Antibody changes against the acyl carrier protein of Nocardia tengchongensis

Target acyl carrier protein: MIAESVAAETVTRHLGAVLGIDPAAIDPGAALVALPGAESLRLMESLVRIEDELGVELIAQDEQLLMVRTVGDLVGLVVRTGAPA

Starting Fv, heavy chain (HC) and light chain (LC), each numbered sequentially: VH: QVQLVQSGAEVKKPGASVKVSCKASGYSDAPYVIHWVRQAPGQGLEWMGTIIPHLGYTNYAQKFQGRVSMTRDTSTSTVYMELSSLRYEDTAVYYCARIDFNPVADSPFVVTPKNDYWGQGTLVTVSS VL: QSVLTQPASVSGSPGQSITISCTGTSSDIGDRYYVSWYQQHPGKAPKLMIYEDSKRPSGVSSRFSGSKSGNTASLTISGLQAEDEADYYCFSERIFSGIVFGGGTKLTVL

Modelled complex:
């Protein structure tokens, strides 16, 4: 399990970097598709960056990934990852 | 319209490696991935792995993990699939396929194909 | 890697309609995963005929239709013609995490 504060910081930092927005301005309740500059490959790039930094498998969790809607949902997935399916 | 041209047929001995190229021409600005799929004589299609050329991200089928490597050269719009430690059962036609997506509005990670572009296939024969 | 279940072969006469089934588990198909159908003539690469369970790409005849109910997808070809003789594959595309394939169905037009 990854600590929530670490997951939240890492998620918002990579979303900010990929989308060109201030990580501090990213609301946990925000829909990922509604973030400025969001599109499928940019959001996928943020997943790859998070996986590389934290050593987790997000893309392989495809059933759980399909349920992700908000920034907070993605943070929750990062916290839960690393547990065997 | 995108076209994919693959490298020519190859004959290899067991234990060798083969590297197949897949070069894109034409333009599409849709988000996409490249799948590598093979088809043994008289058999169905078998997924080998996927590369996202923009990111260099790869995902390999478990069956091929450790024997397959997918790479890209973005300057030439070319992707490569290398299969090592070849066996007789690796005799097949190897296809690259580009899949362009329609993003689904409700979820950032649910996508569906919009268009597909297939290379012509590369016959790799593994023979003594 | 799992395989979606298709009949090995089907046949029909010119002008008939036929249906090819594709069955998996809820982890393969279900509500979350769209099914695509591909046609392959001998010696040729596959061609997308149906995507998102029931949609046709531009240039694909309206004789081809797709549907999905539960864990089973279906491709229906109406008004069979000689050129419809080919192999047909269903895919459950997960695009980023891989592909789940059907084993293929050979359609013979008699």
């Amino acid at each position: 399990m990854i600590a929530e504060s670490v997951a939240a910081e890492t998620v918002t930092r990579h979303l900010g970097a990929v989308l060109g927005i201030d990580p501090a301005a990213i609301d946990p309740g925000a829909a990922l598709v509604a973030l400025p500059g969001a599109e499928s490959l940019r959001l996928m790039e943020s997943l790859v960056r998070i996986e590389d930094e934290l050593g987790v498998e997000l893309i392989a969790q495809d059933e759980q990934l399909l349920m992700v809607r908000t920034v907070g949902d993605l943070v929750g997935l990062v916290v839960r990852t690393g547990a065997p399916a | 319209q995108v076209q994919l041209v693959q490298s020519g047929a190859e004959v290899k001995k067991p234990g060798a490696s083969v590297k197949v190229s897949c070069k894109a021409s034409g333009y599409s600005d849709a988000p996409y991935v490249i799948h590598w799929v093979r088809q043994a004589p008289g058999q169905g299609l078998e997924w080998m792995g996927t590369i996202i050329p923009h990111l260099g991200y790869t995902n390999y089928a478990q069956k091929f993990q450790g024997r397959v490597s997918m790479t890209r050269d973005t300057s030439t719009s070319t992707v490569y699939m290398e299969l090592s430690s070849l066996r007789y059962e690796d005799t097949a036609v190897y296809y690259c396929a580009r899949i362009d997506f329609n993003p689904v509005a409700d979820s950032p990670f649910v996508v569906t194909p919009k268009n597909d572009y297939w290379g012509q296939g590369t016959l790799v024969t593994v023979s003594s | 890697q799992s395989v979606l279940t298709q009949p090995a072969s089907v046949s029909g006469s010119p002008g008939q309609s036929i249906t090819i089934s594709c069955t998996g588990t809820s982890s393969d198909i279900g509500d979350r995963y769209y099914v695509s159908w591909y046609q392959q003539h001998p010696g040729k690469a596959p061609k997308l005929m149906i995507y998102e369970d029931s949609k046709r790409p531009s240039g694909v005849s309206s004789r081809f239709s797709g549907s999905k109910s539960g864990n089973t997808a279906s491709l229906t070809i109406s008004g069979l013609q000689a050129e419809d003789e080919a192999d047909y594959y269903c895919f459950s595309e997960r695009i980023f995490s891989g592909i789940v394939f059907g084993g293929g169905t050979k359609l013979t037009v008699l």

All structures and binding outcomes here come from computation, not measurement.

Round 1. Is predicted binding stronger or weaker with HC S107D+P108N+F109G?

Result: Far weaker, so the starting sequence remains the working design. HC Pro108 and Phe109 originally cover target Leu32, Val33, Leu43, Leu47, Leu65 and Val68, while HC Ser107 only grazes the surface. The variant cannot be placed reliably. Stripping hydrophobic cover from this patch is a likely cause, though no single change is isolated.

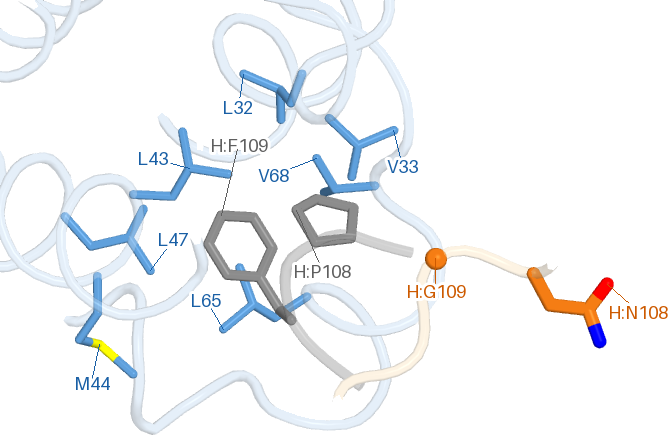
HC F109G and P108N are overlaid on the earlier pose near target Leu32, Val33 and Leu43, with old side chains gray, new ones orange and target residues blue. In every panel, a dashed line is a polar contact in that particular model; only those that persist from model to model count as bonds in the text.

Round 2. Is it true that HC P31D+I34F+F109Y lowers predicted binding?

Result: No, it is comparable, and the changes are not kept. HC Tyr109 meets the same residues as phenylalanine, suggesting room for a hydroxyl. HC Asp31 trades proline's contact with target Leu41 for a salt bridge to target Arg42. HC position 34 makes no lasting contact either way.

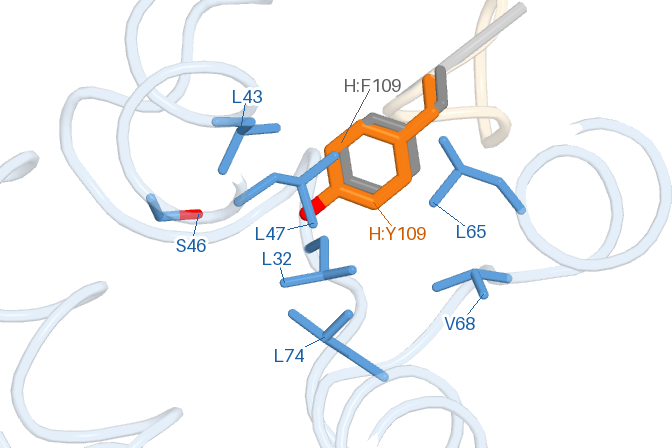
HC F109Y is shown among target Leu32, Leu43, Leu47, Leu65 and Val68.

Round 3. Is HC P31D+F109V favourable for predicted binding?

Result: No, unfavourable. HC Val109 reaches only target Leu65 and Leu66, apparently too short to replace the ring, and HC Pro108 loses target Leu32. HC Asp31 keeps target Leu41, which HC Ile52 now also touches, but lies near target Glu39, where like charges may repel.

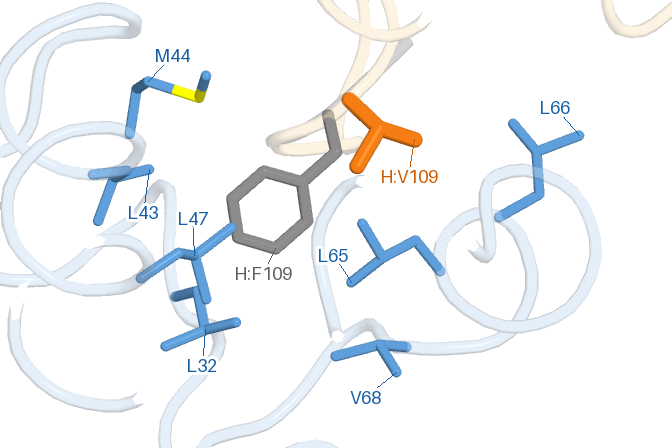
HC F109V is shown with target Leu32, Leu43, Leu65 and Leu66.

Round 4. Up, down or flat: predicted binding after HC F109V + LC R32K?

Result: Down. LC Lys32 rests against target Leu66, which arginine only brushes, but HC Val109 again gives up most of the hydrophobic patch. Two weaker variants now share this valine, making it the likely cause.

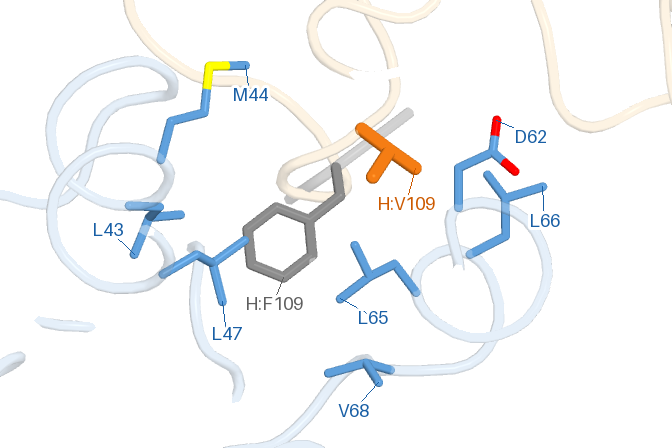
HC F109V appears beside target Leu47, Leu65 and Leu66.

Round 5. Is the antibody predicted to bind better with HC Y32E+Y57Q + LC Y33Q?

Result: No, worse. HC Tyr57 lies against target Val48 and Ile59, and LC Tyr33 against target Leu66; the glutamines hardly reach these surfaces. HC position 32 loses a faint touch on target Leu41. The lost aromatic packing probably outweighs a new contact between LC Ile95 and target Met44.

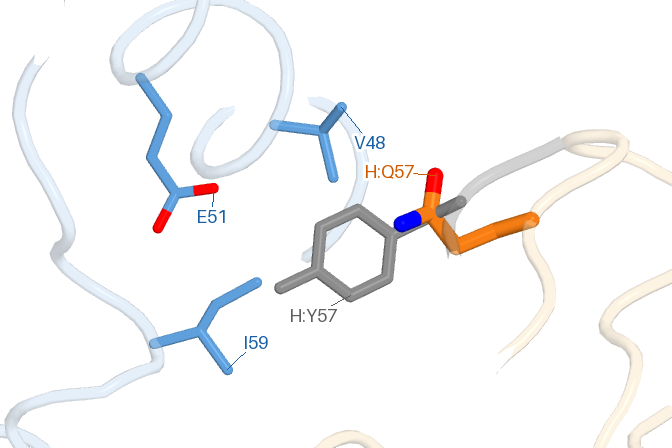
HC Y57Q is shown with target Val48, Glu51 and Ile59.

Round 6. Does HC L55T+S107N+V111T make modelled binding stronger or weaker?

Result: Weaker. HC Asn107 gains hydrogen bonds to the backbone of target Leu65, Leu66 and Val68. However, HC position 55 shifts from target Met44 and Glu45 to Glu45 and Val48, and HC position 111 stops grazing target Ser40. Losing leucine's hydrophobic contact with methionine may matter, but the effects cannot be separated.

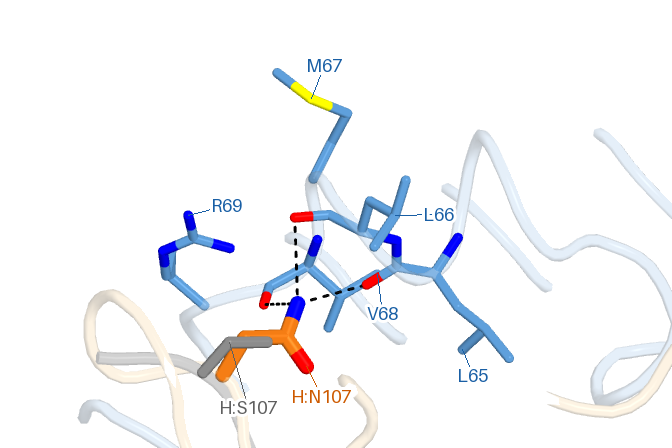
HC S107N appears alongside target Leu65, Leu66, Val68 and Arg69.

Round 7. A colleague expects poorer binding with LC R94K. Does the prediction agree?

Result: No, predicted binding is stronger, and this becomes the working design. Lysine keeps arginine's salt bridge to target Asp62, while HC Pro108 gains contacts with target Val68 and Arg69. The smaller charged group may let the interface settle differently.

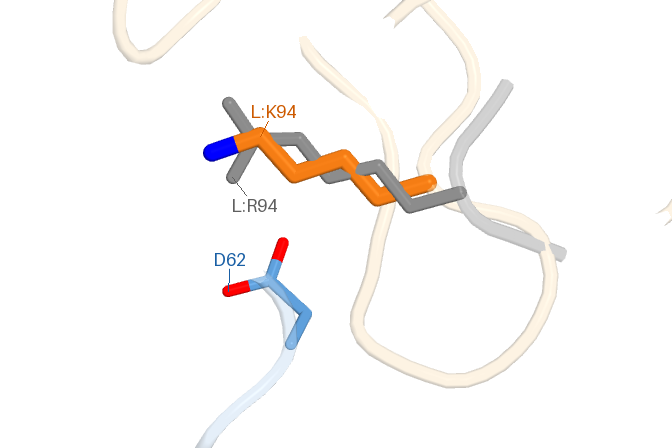
LC R94K is shown with target Asp62.

Round 8. Would you expect HC P108V+F109L to favour binding?

Result: No, the prediction is unfavourable. HC Leu109 retains only target Leu43 from the ring's broad footprint. HC Val108 gains a backbone hydrogen bond to target Ser40 but loses Leu32, Val68 and Arg69, and HC Asp106 and Ser107 lose hydrogen bonds to target Arg69. New contacts elsewhere, including HC Phe101 with target Met44, apparently cannot compensate.

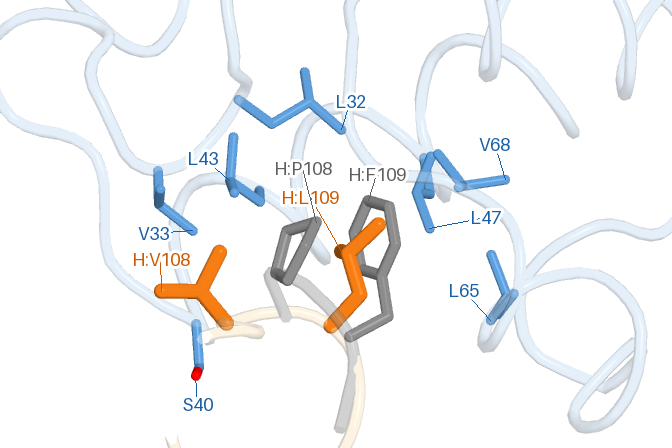
HC F109L and P108V are shown among target Leu32, Val33, Ser40 and Leu43.

Round 9. Does computed binding go up, go down or stay flat after HC A105P?

Result: Up, and the change joins the working design. Neither residue touches the target consistently, so contacts do not explain the gain. Proline restricts the backbone and may hold the third HC binding loop in a useful shape.

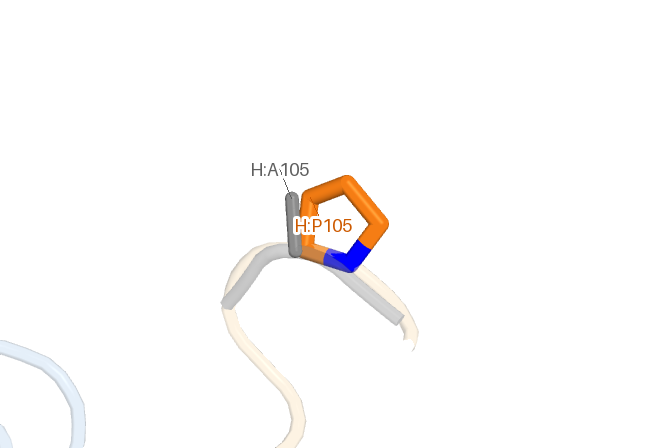
HC A105P is shown with no target residue near enough to draw.

Round 10. Does HC P113I + LC K94N improve predicted binding?

Result: Yes, and both changes are kept. In the current working design, LC Lys94 no longer holds its salt bridge or any stable target contact, whereas asparagine rests against target Leu66. HC position 113 has no lasting contact before or after, though it could influence loop shape. Either change might be responsible.

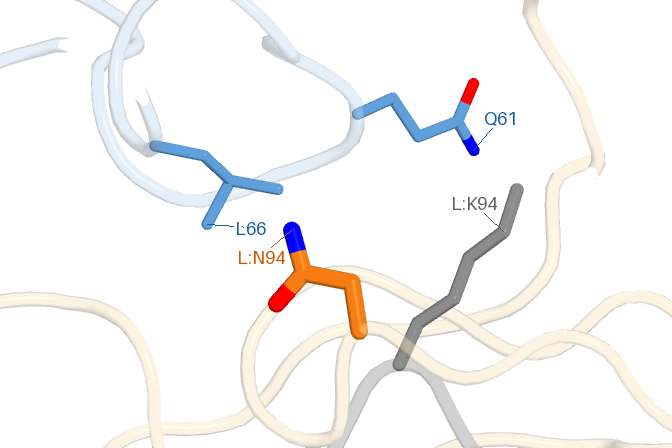
LC K94N appears with target Gln61 and Leu66.

Round 11. Stronger or weaker: which describes predicted binding with HC D106G?

Result: Far weaker. HC Asp106 makes a backbone hydrogen bond to target Arg69, while glycine only skims target Val33 and Arg69. Glycine has the backbone atoms for that bond, so its flexibility probably unsettles the loop that positions them.

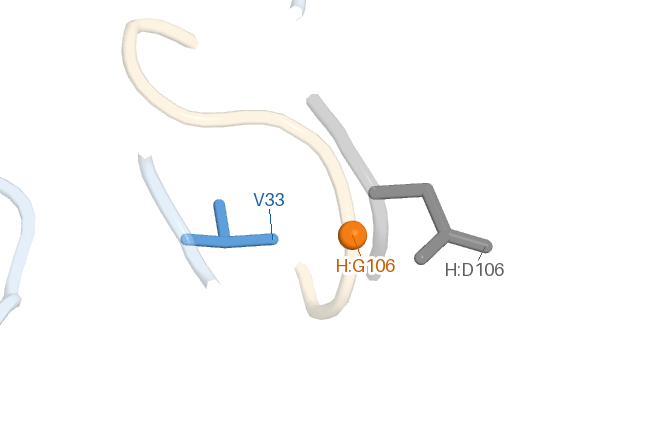
HC D106G is shown near target Val33.

Round 12. Is it true that HC V111K gives poorer modelled binding?

Result: Yes, poorer. Lysine makes fuller contact with target Ser40 than valine does, so the contacts alone do not account for the loss. Placing a charge here, or removing valine's support for the loop, may be costly.

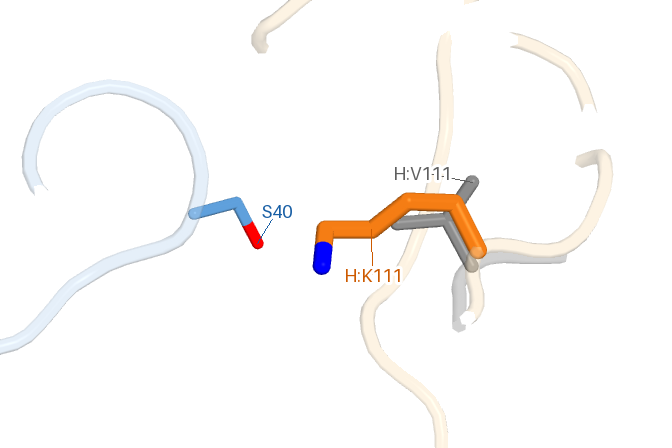
HC V111K appears beside target Ser40.

Round 13. Is HC S107N by itself favourable for computed binding?

Result: No, unfavourable. Serine lightly touches target Val33 and Arg69, while asparagine forms a hydrogen bond to that arginine. The new bond may not repay the cost of taking these polar groups out of water.

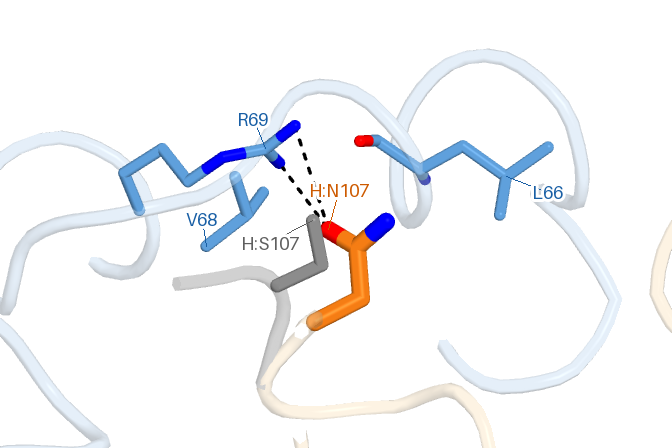
HC S107N is shown with target Leu66, Val68 and Arg69.

Round 14. Up, down or flat: predicted binding after HC S107N+V110K + LC N94Y?

Result: Up, and all three changes enter the working design. LC Tyr94 keeps target Leu66 and extends to target Asp62, while HC Lys110 preserves valine's contact with that leucine. HC Asn107 now hydrogen-bonds to the backbone of target Leu66, and LC Tyr33 to that of target Glu63. Since HC S107N alone is unfavourable, the gain presumably depends on one or both of its partners.

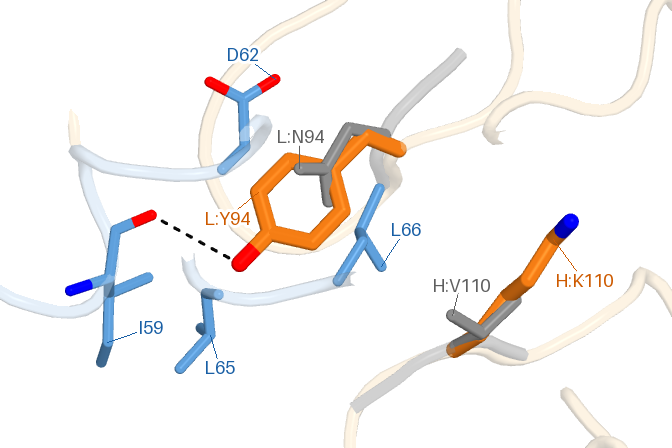
LC N94Y and HC V110K are shown with target Asp62, Leu65 and Leu66.

Round 15. Is the antibody expected to bind better with HC P103L?

Result: No, the prediction is worse. Leucine presses against target Ser40, which proline scarcely reaches. Loop stiffness from proline may be worth more than the added contact.

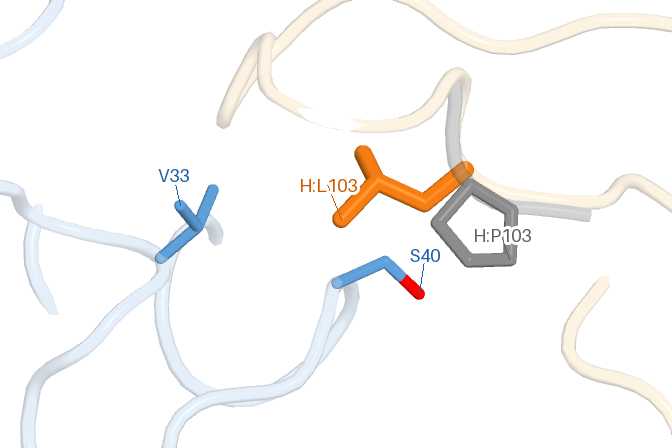
HC P103L appears near target Val33 and Ser40.

Round 16. Is modelled binding stronger or weaker with LC Y94F?

Result: Neither; it is about equal, and tyrosine stays. Phenylalanine keeps the contacts with target Asp62 and Leu66 and adds Leu65. The ring seems to provide the packing, with little need for the hydroxyl.

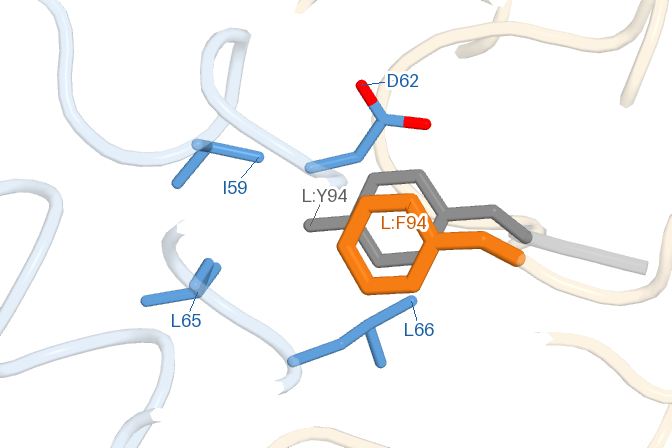
LC Y94F is shown among target Ile59, Asp62, Leu65 and Leu66.

Round 17. A colleague expects HC F109L + LC S27N+S97Y to bind more poorly. Does the prediction agree?

Result: Yes, by a wide margin. HC Leu109 keeps only target Leu47 and Leu65, HC Pro108 loses target Val68 and Arg69, and HC Asp106 loses its backbone bond to that arginine. LC Asn27 lacks serine's hydrogen bond to target Glu63, although LC Tyr97 adds one to the backbone of target Ile59. The resemblance to round 8 points to the missing ring, without isolating it.

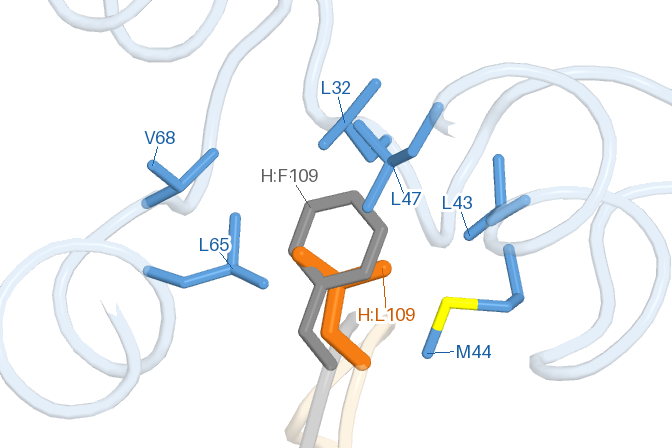
HC F109L is shown among target Leu32, Leu43, Leu47, Leu65 and Val68.

The best design overall comes from round 14. It carries HC A105P+S107N+V110K+P113I + LC R94Y and is predicted to bind far better than the start, with a confidently modelled interface.

Its sequence: VH: QVQLVQSGAEVKKPGASVKVSCKASGYSDAPYVIHWVRQAPGQGLEWMGTIIPHLGYTNYAQKFQGRVSMTRDTSTSTVYMELSSLRYEDTAVYYCARIDFNPVPDNPFKVTIKNDYWGQGTLVTVSS VL: QSVLTQPASVSGSPGQSITISCTGTSSDIGDRYYVSWYQQHPGKAPKLMIYEDSKRPSGVSSRFSGSKSGNTASLTISGLQAEDEADYYCFSEYIFSGIVFGGGTKLTVL

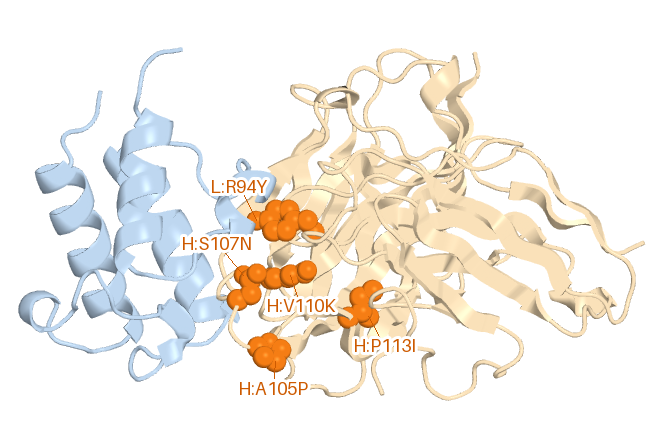
The whole complex shows the target in pale blue, the antibody in pale orange and side chains that differ from the start as orange spheres.

The predictions favour an aromatic ring at HC position 109, spanning target Leu32, Leu43, Leu47, Leu65 and Val68, with HC Pro108 beside it. Phenylalanine serves, and tyrosine appears tolerated. The surrounding loop seems to need a controlled shape, with HC Pro103, Pro105 and Val111, and with HC Asp106 bonding through its backbone to target Arg69.

Around this core, the favoured designs place tyrosine or phenylalanine at LC position 94, against target Asp62 and Leu66. HC Asn107, HC Lys110 and LC Tyr33 also meet that leucine. HC Leu55 and Tyr57 cover target Met44, Val48 and Ile59, while LC Ser27 and Arg32 give target Glu63 polar partners.

The predictions argue against smaller, nonaromatic residues at HC 109, glycine at HC 106, leucine at HC 103, lysine at HC 111, and replacing the contacting tyrosines together with flexible polar residues. An extra contact or hydrogen bond does not by itself ensure better predicted binding.